The target is GTP pyrophosphokinase from Roseobacteraceae.

Target sequence: MTAAKILQAARFAARAHHGQLRKGKADIPYIDHVLDVAARLAEVHPDDETLILGGVLHDVVEDSDTTRADIAAAFGEEVAALVMEVTDDESLPEAARRRAQEAHVRHASDRAKRLKMADKASNLTAVARTPPDWTPERMSEYVDWACRVIDPIRGLDAYLEDRFDKAVAEARAAVARLPG

Starting minibinder sequence: FRRLTPAEARAEDRRTLNRNLAGIAENRPRLFPGLPPDYDPHEFVARLRRVLRPVVRAAHERRERELEEEDRRRR

Here is the predicted structure of the unmutated complex.
């Protein structure tokens, strides 16, 4: 049942992210990130189909020509609404997008909050293990920002919060070992 | 002709998942054409398994609870 829909979503995301790579890594397909996010959510909430599908699809609107309507037609309104909650306004500069996430996370749905925890944990793990081509200062600023986004929503999900905290610690340790 | 035991049902669910993933590994370019042609099909399947295994297990556990509740109502 749910397994078939997850495979459908993975096919959709693979098409939407065609040719896309993780930042700073030319040989790592973007699909790896969205599947890692979905796996983090499924480990803790395996019965929440909407949440897991949201994990797989969470960047398709932000990073492709996919519209909210495309997601709603293929996966339903709940999945579309969740993806839109976690989609940044791409017309804004990066600093403004980061401030918007900090300002609005407290008012997000519980699913969107959980998705943000898993997404930030995945990205921080990548900073630690397959780092982007950024300065140590930029990596440290990213870690600090991720913490500011997650701090207002603590208390919701102890397992995802623990995984996020571990990812923060790993990322900070890795950045501290970098020269400069 | 009896219902599968919980252990038999778990084994059947695992076999079905493994067959689907093997089919995906063998046919990855056709089934997922948006991925790079040289993307390792075994790495892709491993990532899919991380998502699917907890989902399949949870669905199985829910079915086990439903069958146990059904048996109690019949007693």
């Amino acid at each position: 049942m749910t397994a078939a829909k997850i495979l459908q979503a993975a096919r959709f995301a693979a098409r939407a992210h065609h040719g896309q790579l993780r930042k700073g890594k030319a040989d790592i397909p973007y699909i790896d990130h969205v599947l890692d996010v979905a796996a983090r959510l499924a480990e803790v909430h395996p019965d929440d189909e909407t949440l897991i599908l949201g994990g797989v699809l969470h960047d398709v609107v932000e990073d492709s020509d996919t519209t909210r309507a495309d997601i709603a037609a293929a996966f339903g309104e709940e999945v579309a609404a969740l993806v839109m909650e976690v989609t940044d306004d791409e017309s804004l500069p990066e600093a403004a997008r980061r401030r918007a996430q900090e300002a609005h996370v407290r008012h997000a749905s519980d699913r969107a909050k959980r998705l943000k925890m898993a997404d930030k944990a995945s990205n921080l793990t990548a900073v630690a293990r397959t780092p982007p081509d950024w300065t140590p200062e930029r990596m440290s600023e990213y870690v600090d920002w991720a913490c500011r986004v997650i701090d207002p929503i603590r208390g919701l999900d102890a397992y995802l919060e623990d995984r996020f905290d571990k990812a923060v610690a790993e990322a900070r340790a890795a950045v501290a070992r970098l020269p400069g | 002709f009896r219902r599968l035991t919980p252990a038999e049902a778990r084994a059947e669910d695992r076999r079905t998942l493994n067959r689907n993933l093997a089919g995906i590994a063998e046919n990855r370019p056709r089934l997922f054409p948006g991925l790079p042609p040289d993307y390792d099909p075994h790495e892709f399947v491993a990532r899919l398994r991380r998502v699917l295994r907890p989902v399949v297990r949870a669905a199985h556990e829910r079915r086990e609870r439903e069958l146990e509740e059904e048996d109690r109502r019949r007693r």

Every structure and outcome described here is a computed view of the interface, not a laboratory measurement.

In the first trial, changing the binder's Leu31 to Val, Phe44 to Ile and Val51 to Ile appears detrimental to predicted binding. Val31 rests against target Arg11 but lacks the backbone hydrogen bond that Leu31 makes to it. On the second helix, Ile44 still meets target Leu35, and the longer Ile51 now reaches it too. The binder's Leu35 and Tyr39 lose target Ala14 and Ile31, respectively, although Phe32 picks up the former, suggesting a less well seated loop. The starting design remains the current lead.

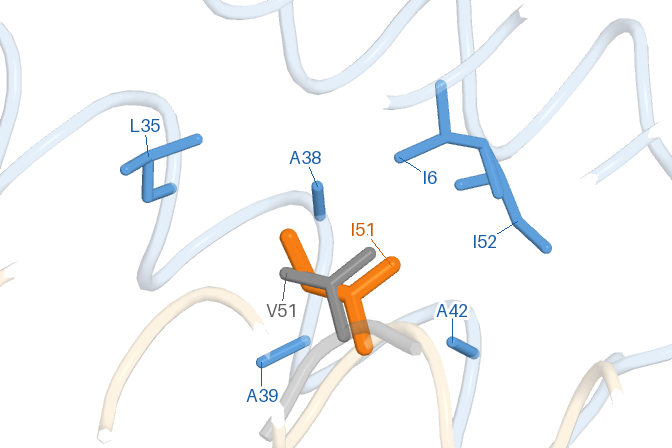
Val51 to Ile near target Ile6, Leu35, Ala38 and Ala39, with the old side chain gray, the new one orange and target residues blue. Only one of the repeated predictions is pictured each time, with dashes for its possible hydrogen bonds; the discussion ignores those that don't recur across predictions.

Under Gly34 to Leu, Leu35 to Val and Val55 to Phe, predicted affinity goes down sharply. In the current lead, the Gly34 backbone hydrogen-bonds to target His18, binder Leu35 lies against target Ala14 and Ile31, and Val55 sits by target Thr2 and Ile6. The variant cannot be placed reliably, so shortened reach in the loop and crowding by the new ring are only possible causes.

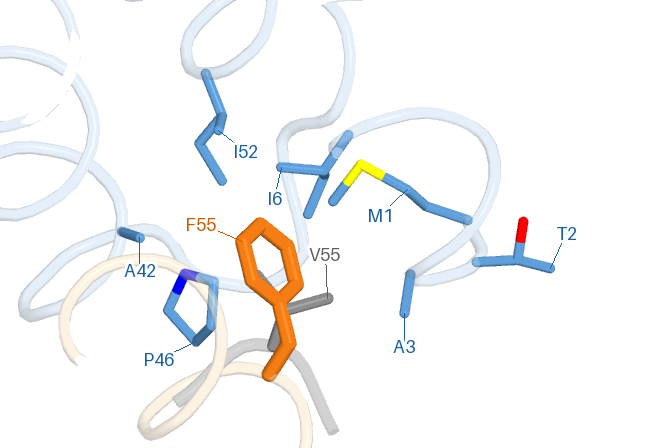
Val55 to Phe among target Thr2, Ile6, Pro46 and Ile52.

Following Tyr39 to Arg, Arg50 to Gln and Pro54 to Val, the target is expected to be bound far worse than by the current lead. No dependable model of the complex emerges. The substitutions remove a tyrosine that hydrogen-bonds to target Asp32, a positive charge paired with target Asp36, and a proline fitted against target Ala42 and Glu43. Any of these losses could contribute.

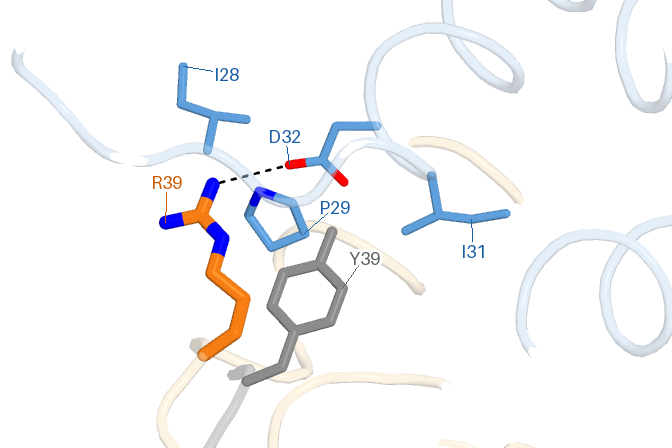
Tyr39 to Arg beside target Pro29, Ile31 and Asp32.

Judged against the current lead, the combination of Tyr39 to Glu, Val55 to Leu and Ala58 to Glu confers greatly diminished binding in the prediction. Glu39 puts a negative charge beside target Asp32 in place of a hydrogen bond. Glu58 puts another beside target Asp47, whose salt bridge with binder Arg62 disappears. Leu55 reaches target Met1, Pro46 and Ile52, but repulsion between the acids plausibly outweighs any benefit from this packing.

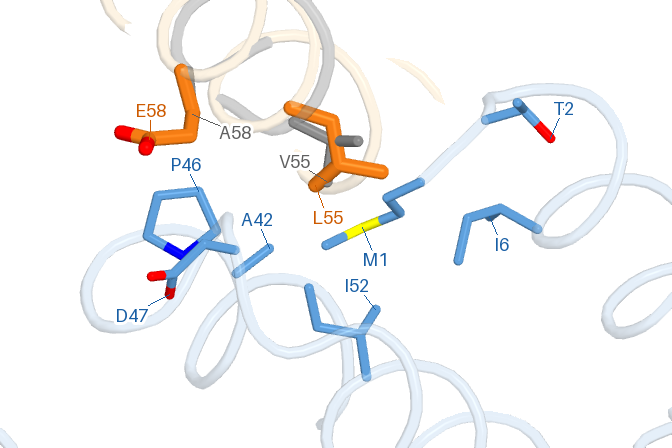
Val55 to Leu and Ala58 to Glu near target Ile6, Pro46 and Asp47.

After Asn20 to Ile and Ala22 to Gly, the binder is predicted to bind tighter. Asn20, on the first helix, has no lasting contact with the target, whereas Ile20 grazes target Ala3 and Leu7. A nonpolar side chain may suit this hydrophobic patch, while Gly22, which makes no lasting contact, may help the loop turn. The gain comes even though Leu52 loses target Leu7 and Arg50 approaches the like charge of target Arg40. Both substitutions enter the current lead.

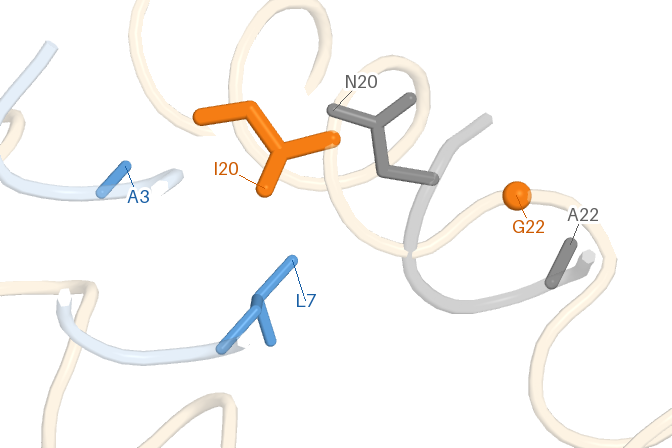
Asn20 to Ile and Ala22 to Gly, with target Ala3 and Leu7.

Changing Leu31 to Asp, Leu48 to Ile and Val51 to Trp appears highly detrimental to predicted binding. In the current lead, Leu48 touches target Leu7 and Leu35, and Val51 nestles among target Ile6, Leu35, Ala38 and Ala39. Tryptophan is probably too large for that space, although the variant's placement is too uncertain to confirm this.

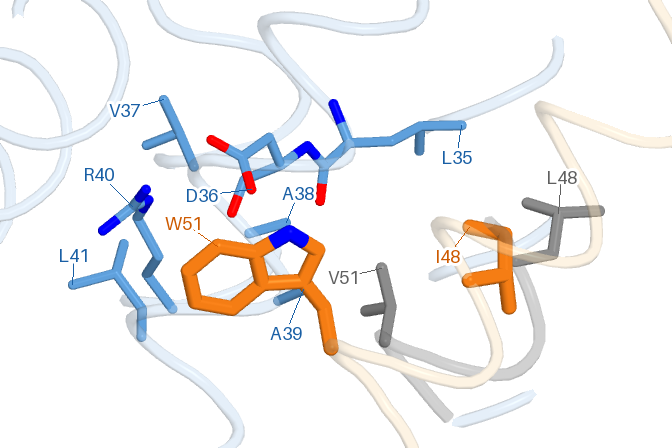
Val51 to Trp and Leu48 to Ile, overlaid on the earlier design's pose near target Leu35, Ala38 and Ala39.

Under Phe32 to Met, Leu35 to Glu and Phe44 to Tyr, computed affinity goes down. Met32 meets target Arg15 instead of Ala10 and Arg11, and Glu35 leaves target Ala14 and Ile31 to brush His18. Tyr44 keeps target Leu35 and adds Ile31, but Pro36 slips off target Pro29 and Tyr39 loses its hydrogen bond. The loop seems to depend on its hydrophobic anchors, for which a carboxylate is a poor replacement.

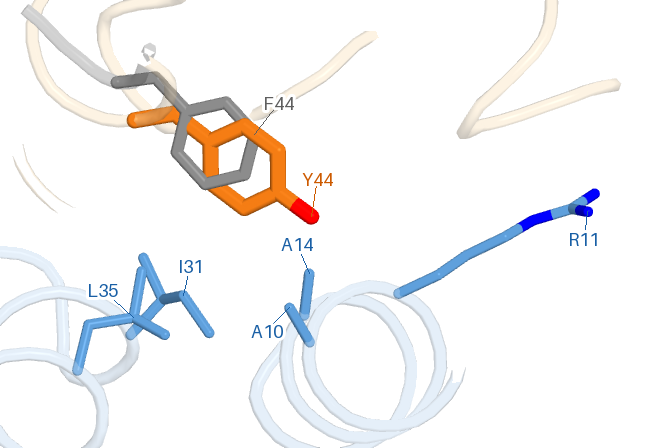
Phe44 to Tyr near target Ala14, Ile31 and Leu35.

Following His60 to Arg and Arg63 to Glu, the target is expected to be bound about as well as by the current lead. Neither position on the second helix engages the target consistently, before or after, which may explain why even a charge reversal is tolerated. The substitutions are not kept.

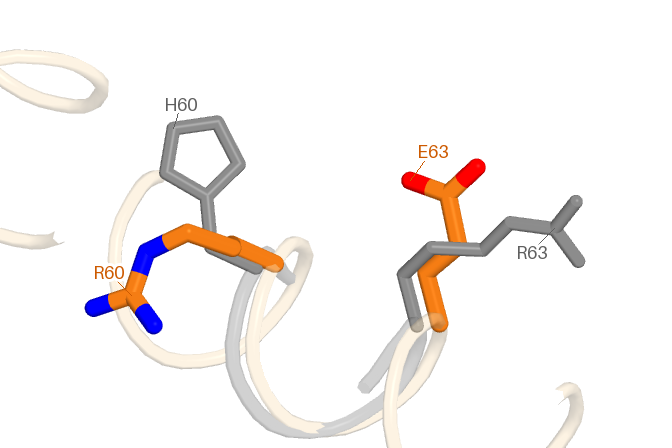
His60 to Arg and Arg63 to Glu, with no target residue close enough to draw.

Judged against the current lead, Leu21 to Val, Leu31 to Met and Pro54 to Ala confer much weaker modelled binding. Met31 preserves the backbone hydrogen bond to target Arg11. However, Val21 gives up a light touch on target Leu7, which binder Ile24 also loses, and Ala54 only skims target Ala42, Glu43 and Pro46, where proline sits firmly against the first two. Smaller side chains may thus thin the packing in two separate places.

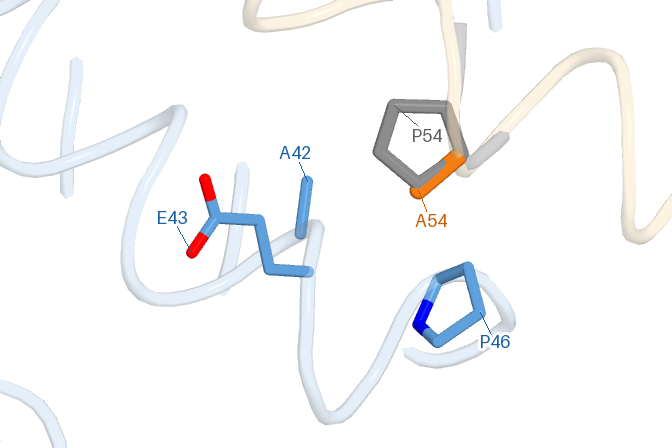
Pro54 to Ala beside target Ala42, Glu43 and Pro46.

After Leu31 to Ile, Phe32 to Met and Tyr39 to Phe, the binder is predicted to bind far more loosely. Ile31 lacks the backbone hydrogen bond to target Arg11, as Val31 does, hinting that branching next to the backbone disturbs the loop. Met32 finds no stable partner. Phe39 still covers target Pro29 and Ile31 but has no hydroxyl to offer target Asp32. The binder's Leu35 and Pro36 also lose packing, so the damage seems spread along the loop.

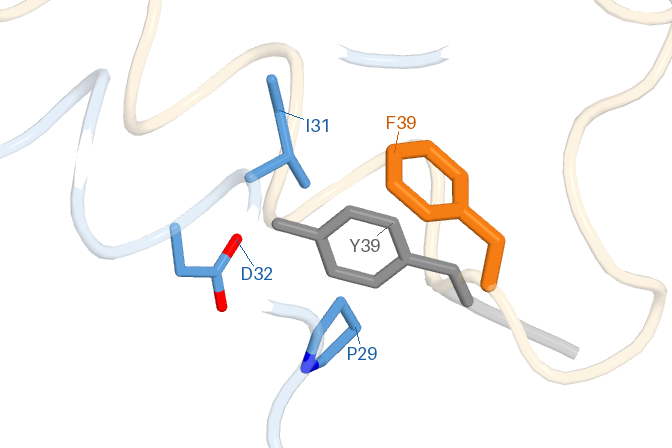
Tyr39 to Phe with target Pro29, Ile31 and Asp32.

The combination of Phe32 to His, Leu48 to Lys and Val51 to Ile appears strongly detrimental to predicted binding. The variant has no trustworthy docked position. In the current lead's arrangement, Lys48 would bring a charge against target Leu7 and Leu35, and His32 would make a packing residue more polar; both could be costly to shield from water.

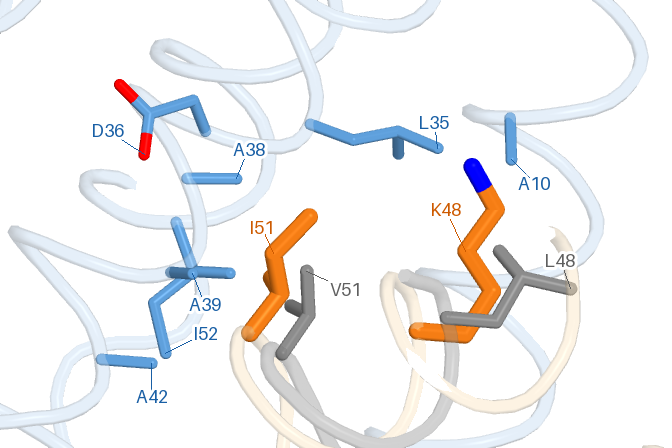
Val51 to Ile and Leu48 to Lys, overlaid on the earlier design's pose near target Ala10, Leu35 and Ala39.

Under Tyr39 to Ile and Arg62 to Gln, modelled affinity falls. Ile39 only brushes target Ile31, abandoning target Pro29 and Asp32, and neutral Gln62 cannot sustain the salt bridge to target Asp47. Although Phe44 gains target Ile31, the binder's Leu35 and Pro36 lose their packing, suggesting that the tyrosine also helps position its neighbours.

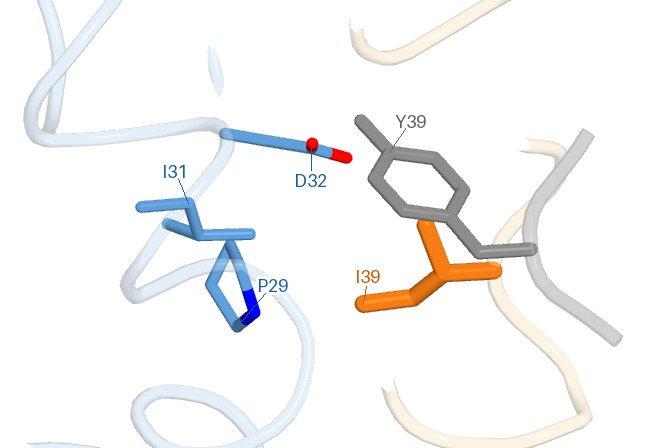
Tyr39 to Ile near target Pro29, Ile31 and Asp32.

Following Gly34 to Trp, Val51 to Ile and Ala58 to Asn, predicted binding roughly matches that of the current lead. Trp34 trades the backbone hydrogen bond to target His18 for packing across target Arg11, Ala14, Arg15 and His18, while Ile51 keeps valine's partners. Asn58 reaches target Asp47, which loses its salt bridge with binder Arg62. Gains and losses may cancel, and none of these substitutions is retained.

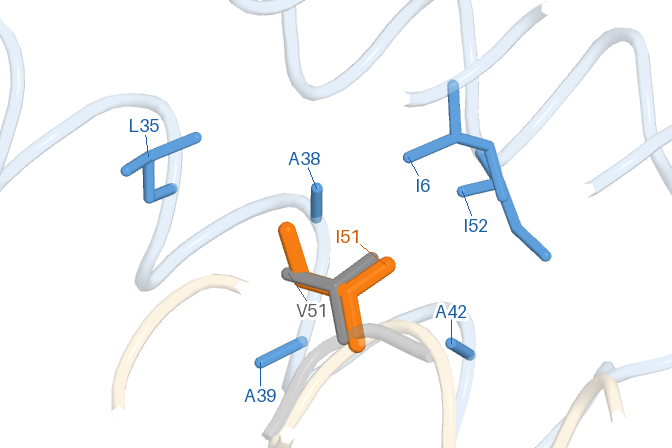
Val51 to Ile among target Ile6, Leu35, Ala38 and Ala39.

Judged against the current lead, Ala7 to Glu, Arg10 to Glu and Arg28 to Leu confer improved predicted binding. None of these binder positions, in the first helix and the loop, holds a steady contact before or after. The only contact change is that Tyr39 loses target Ile31, which does not explain the gain. A less positive net charge or a steadier binder fold might contribute. All three are carried into the current lead.

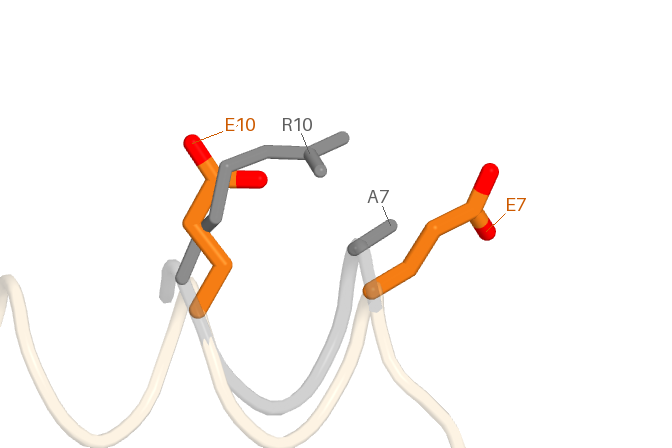
Ala7 to Glu and Arg10 to Glu, with no target residue near enough to show.

After Glu43 to Pro, Arg50 to Phe and Leu52 to Trp, the binder is expected to bind much more loosely. Trp52 adds target Leu7 and a hydrogen bond to the backbone of target Ala3, and Pro43 removes an acid from beside target Asp32. Yet Phe50 forfeits the salt bridge to target Asp36, and binder Arg47 switches to that residue from target Asp32. The depleted charge pairing, perhaps with strain from a proline in the helix, seems to outweigh the additions.

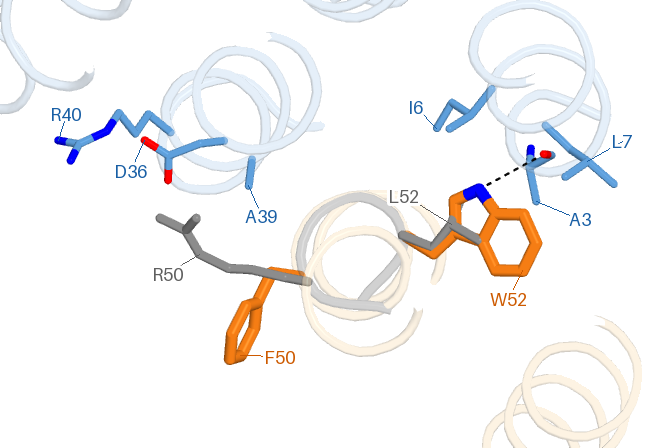
Leu52 to Trp and Arg50 to Phe near target Ala3, Leu7, Asp36 and Ala39.

Changing Phe32 to Lys, Pro36 to Arg and Pro54 to Phe appears severely detrimental to modelled binding. The complex is too uncertain for new contacts to be read. Long, charged side chains replace nonpolar rings that lie against target Ala10, Arg11 and Pro29, and phenylalanine may be too bulky beside target Ala42 and Glu43.

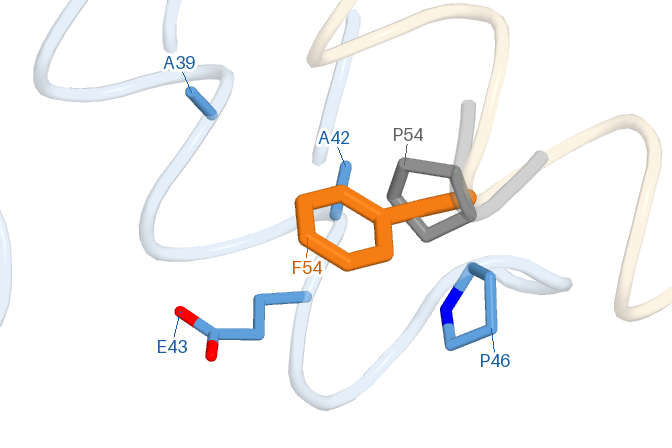
Pro54 to Phe beside target Ala39, Ala42, Glu43 and Pro46.

Under Arg50 to Lys and Leu52 to Phe, predicted affinity goes down. Phe52 retains target Ala3 and Ile6 and adds Leu7. Lys50, though still positive, makes no salt bridge to target Asp36 and only grazes target Ala39. The reach and geometry of arginine may therefore matter, but both trials that replace it in this lead also put an aromatic ring at position 52, which could share the blame.

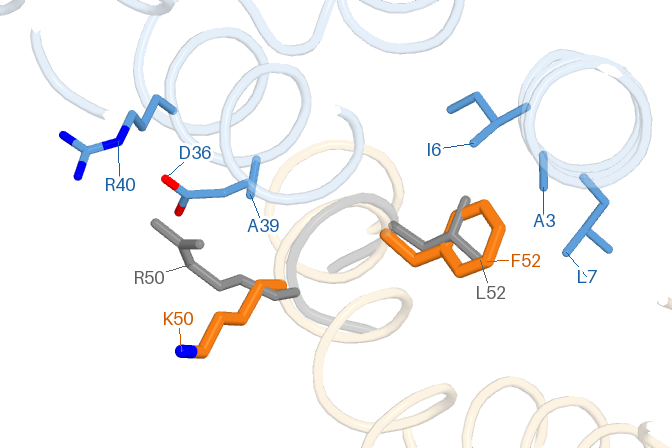
Leu52 to Phe and Arg50 to Lys near target Ala3, Ile6, Leu7 and Asp36.

The best design overall carries Ala7 to Glu, Arg10 to Glu, Asn20 to Ile, Ala22 to Gly and Arg28 to Leu. It is predicted to bind far better than the starting design, and its interface is modelled with confidence.

Final sequence: FRRLTPEEAEAEDRRTLNRILGGIAENLPRLFPGLPPDYDPHEFVARLRRVLRPVVRAAHERRERELEEEDRRRR

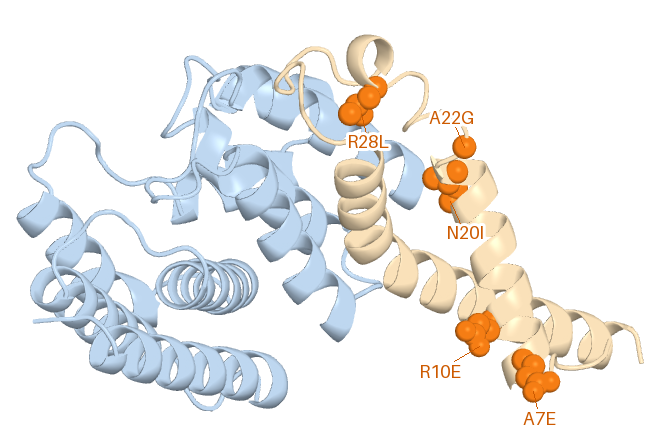
The final complex, with the target pale blue, the binder pale orange and side chains that differ from the start as orange spheres.

Because every trial combines substitutions, preferences at single positions remain inferences. In the binder's loop, the predictions favor hydrophobic anchors at Phe32, Leu35 and Pro36, a backbone hydrogen bond from position 31 to target Arg11, and Tyr39, whose ring and hydroxyl serve target Pro29 and Asp32. On the second helix, they favor nonpolar Phe44, Leu48, Val51, Leu52, Pro54 and Val55 against the surface around target Ile6, Leu7, Leu35 and Ala42, with Arg47, Arg50 and Arg62 paired to target Asp32, Asp36 and Asp47, respectively. They disfavor new acids beside those aspartates, charges at the hydrophobic anchors, large rings at positions 51, 54 and 55, and smaller side chains at 21 and 54. The favored designs leave this core intact and change its surroundings, with a nonpolar residue at 20, glycine at 22 and less positive charge away from the interface.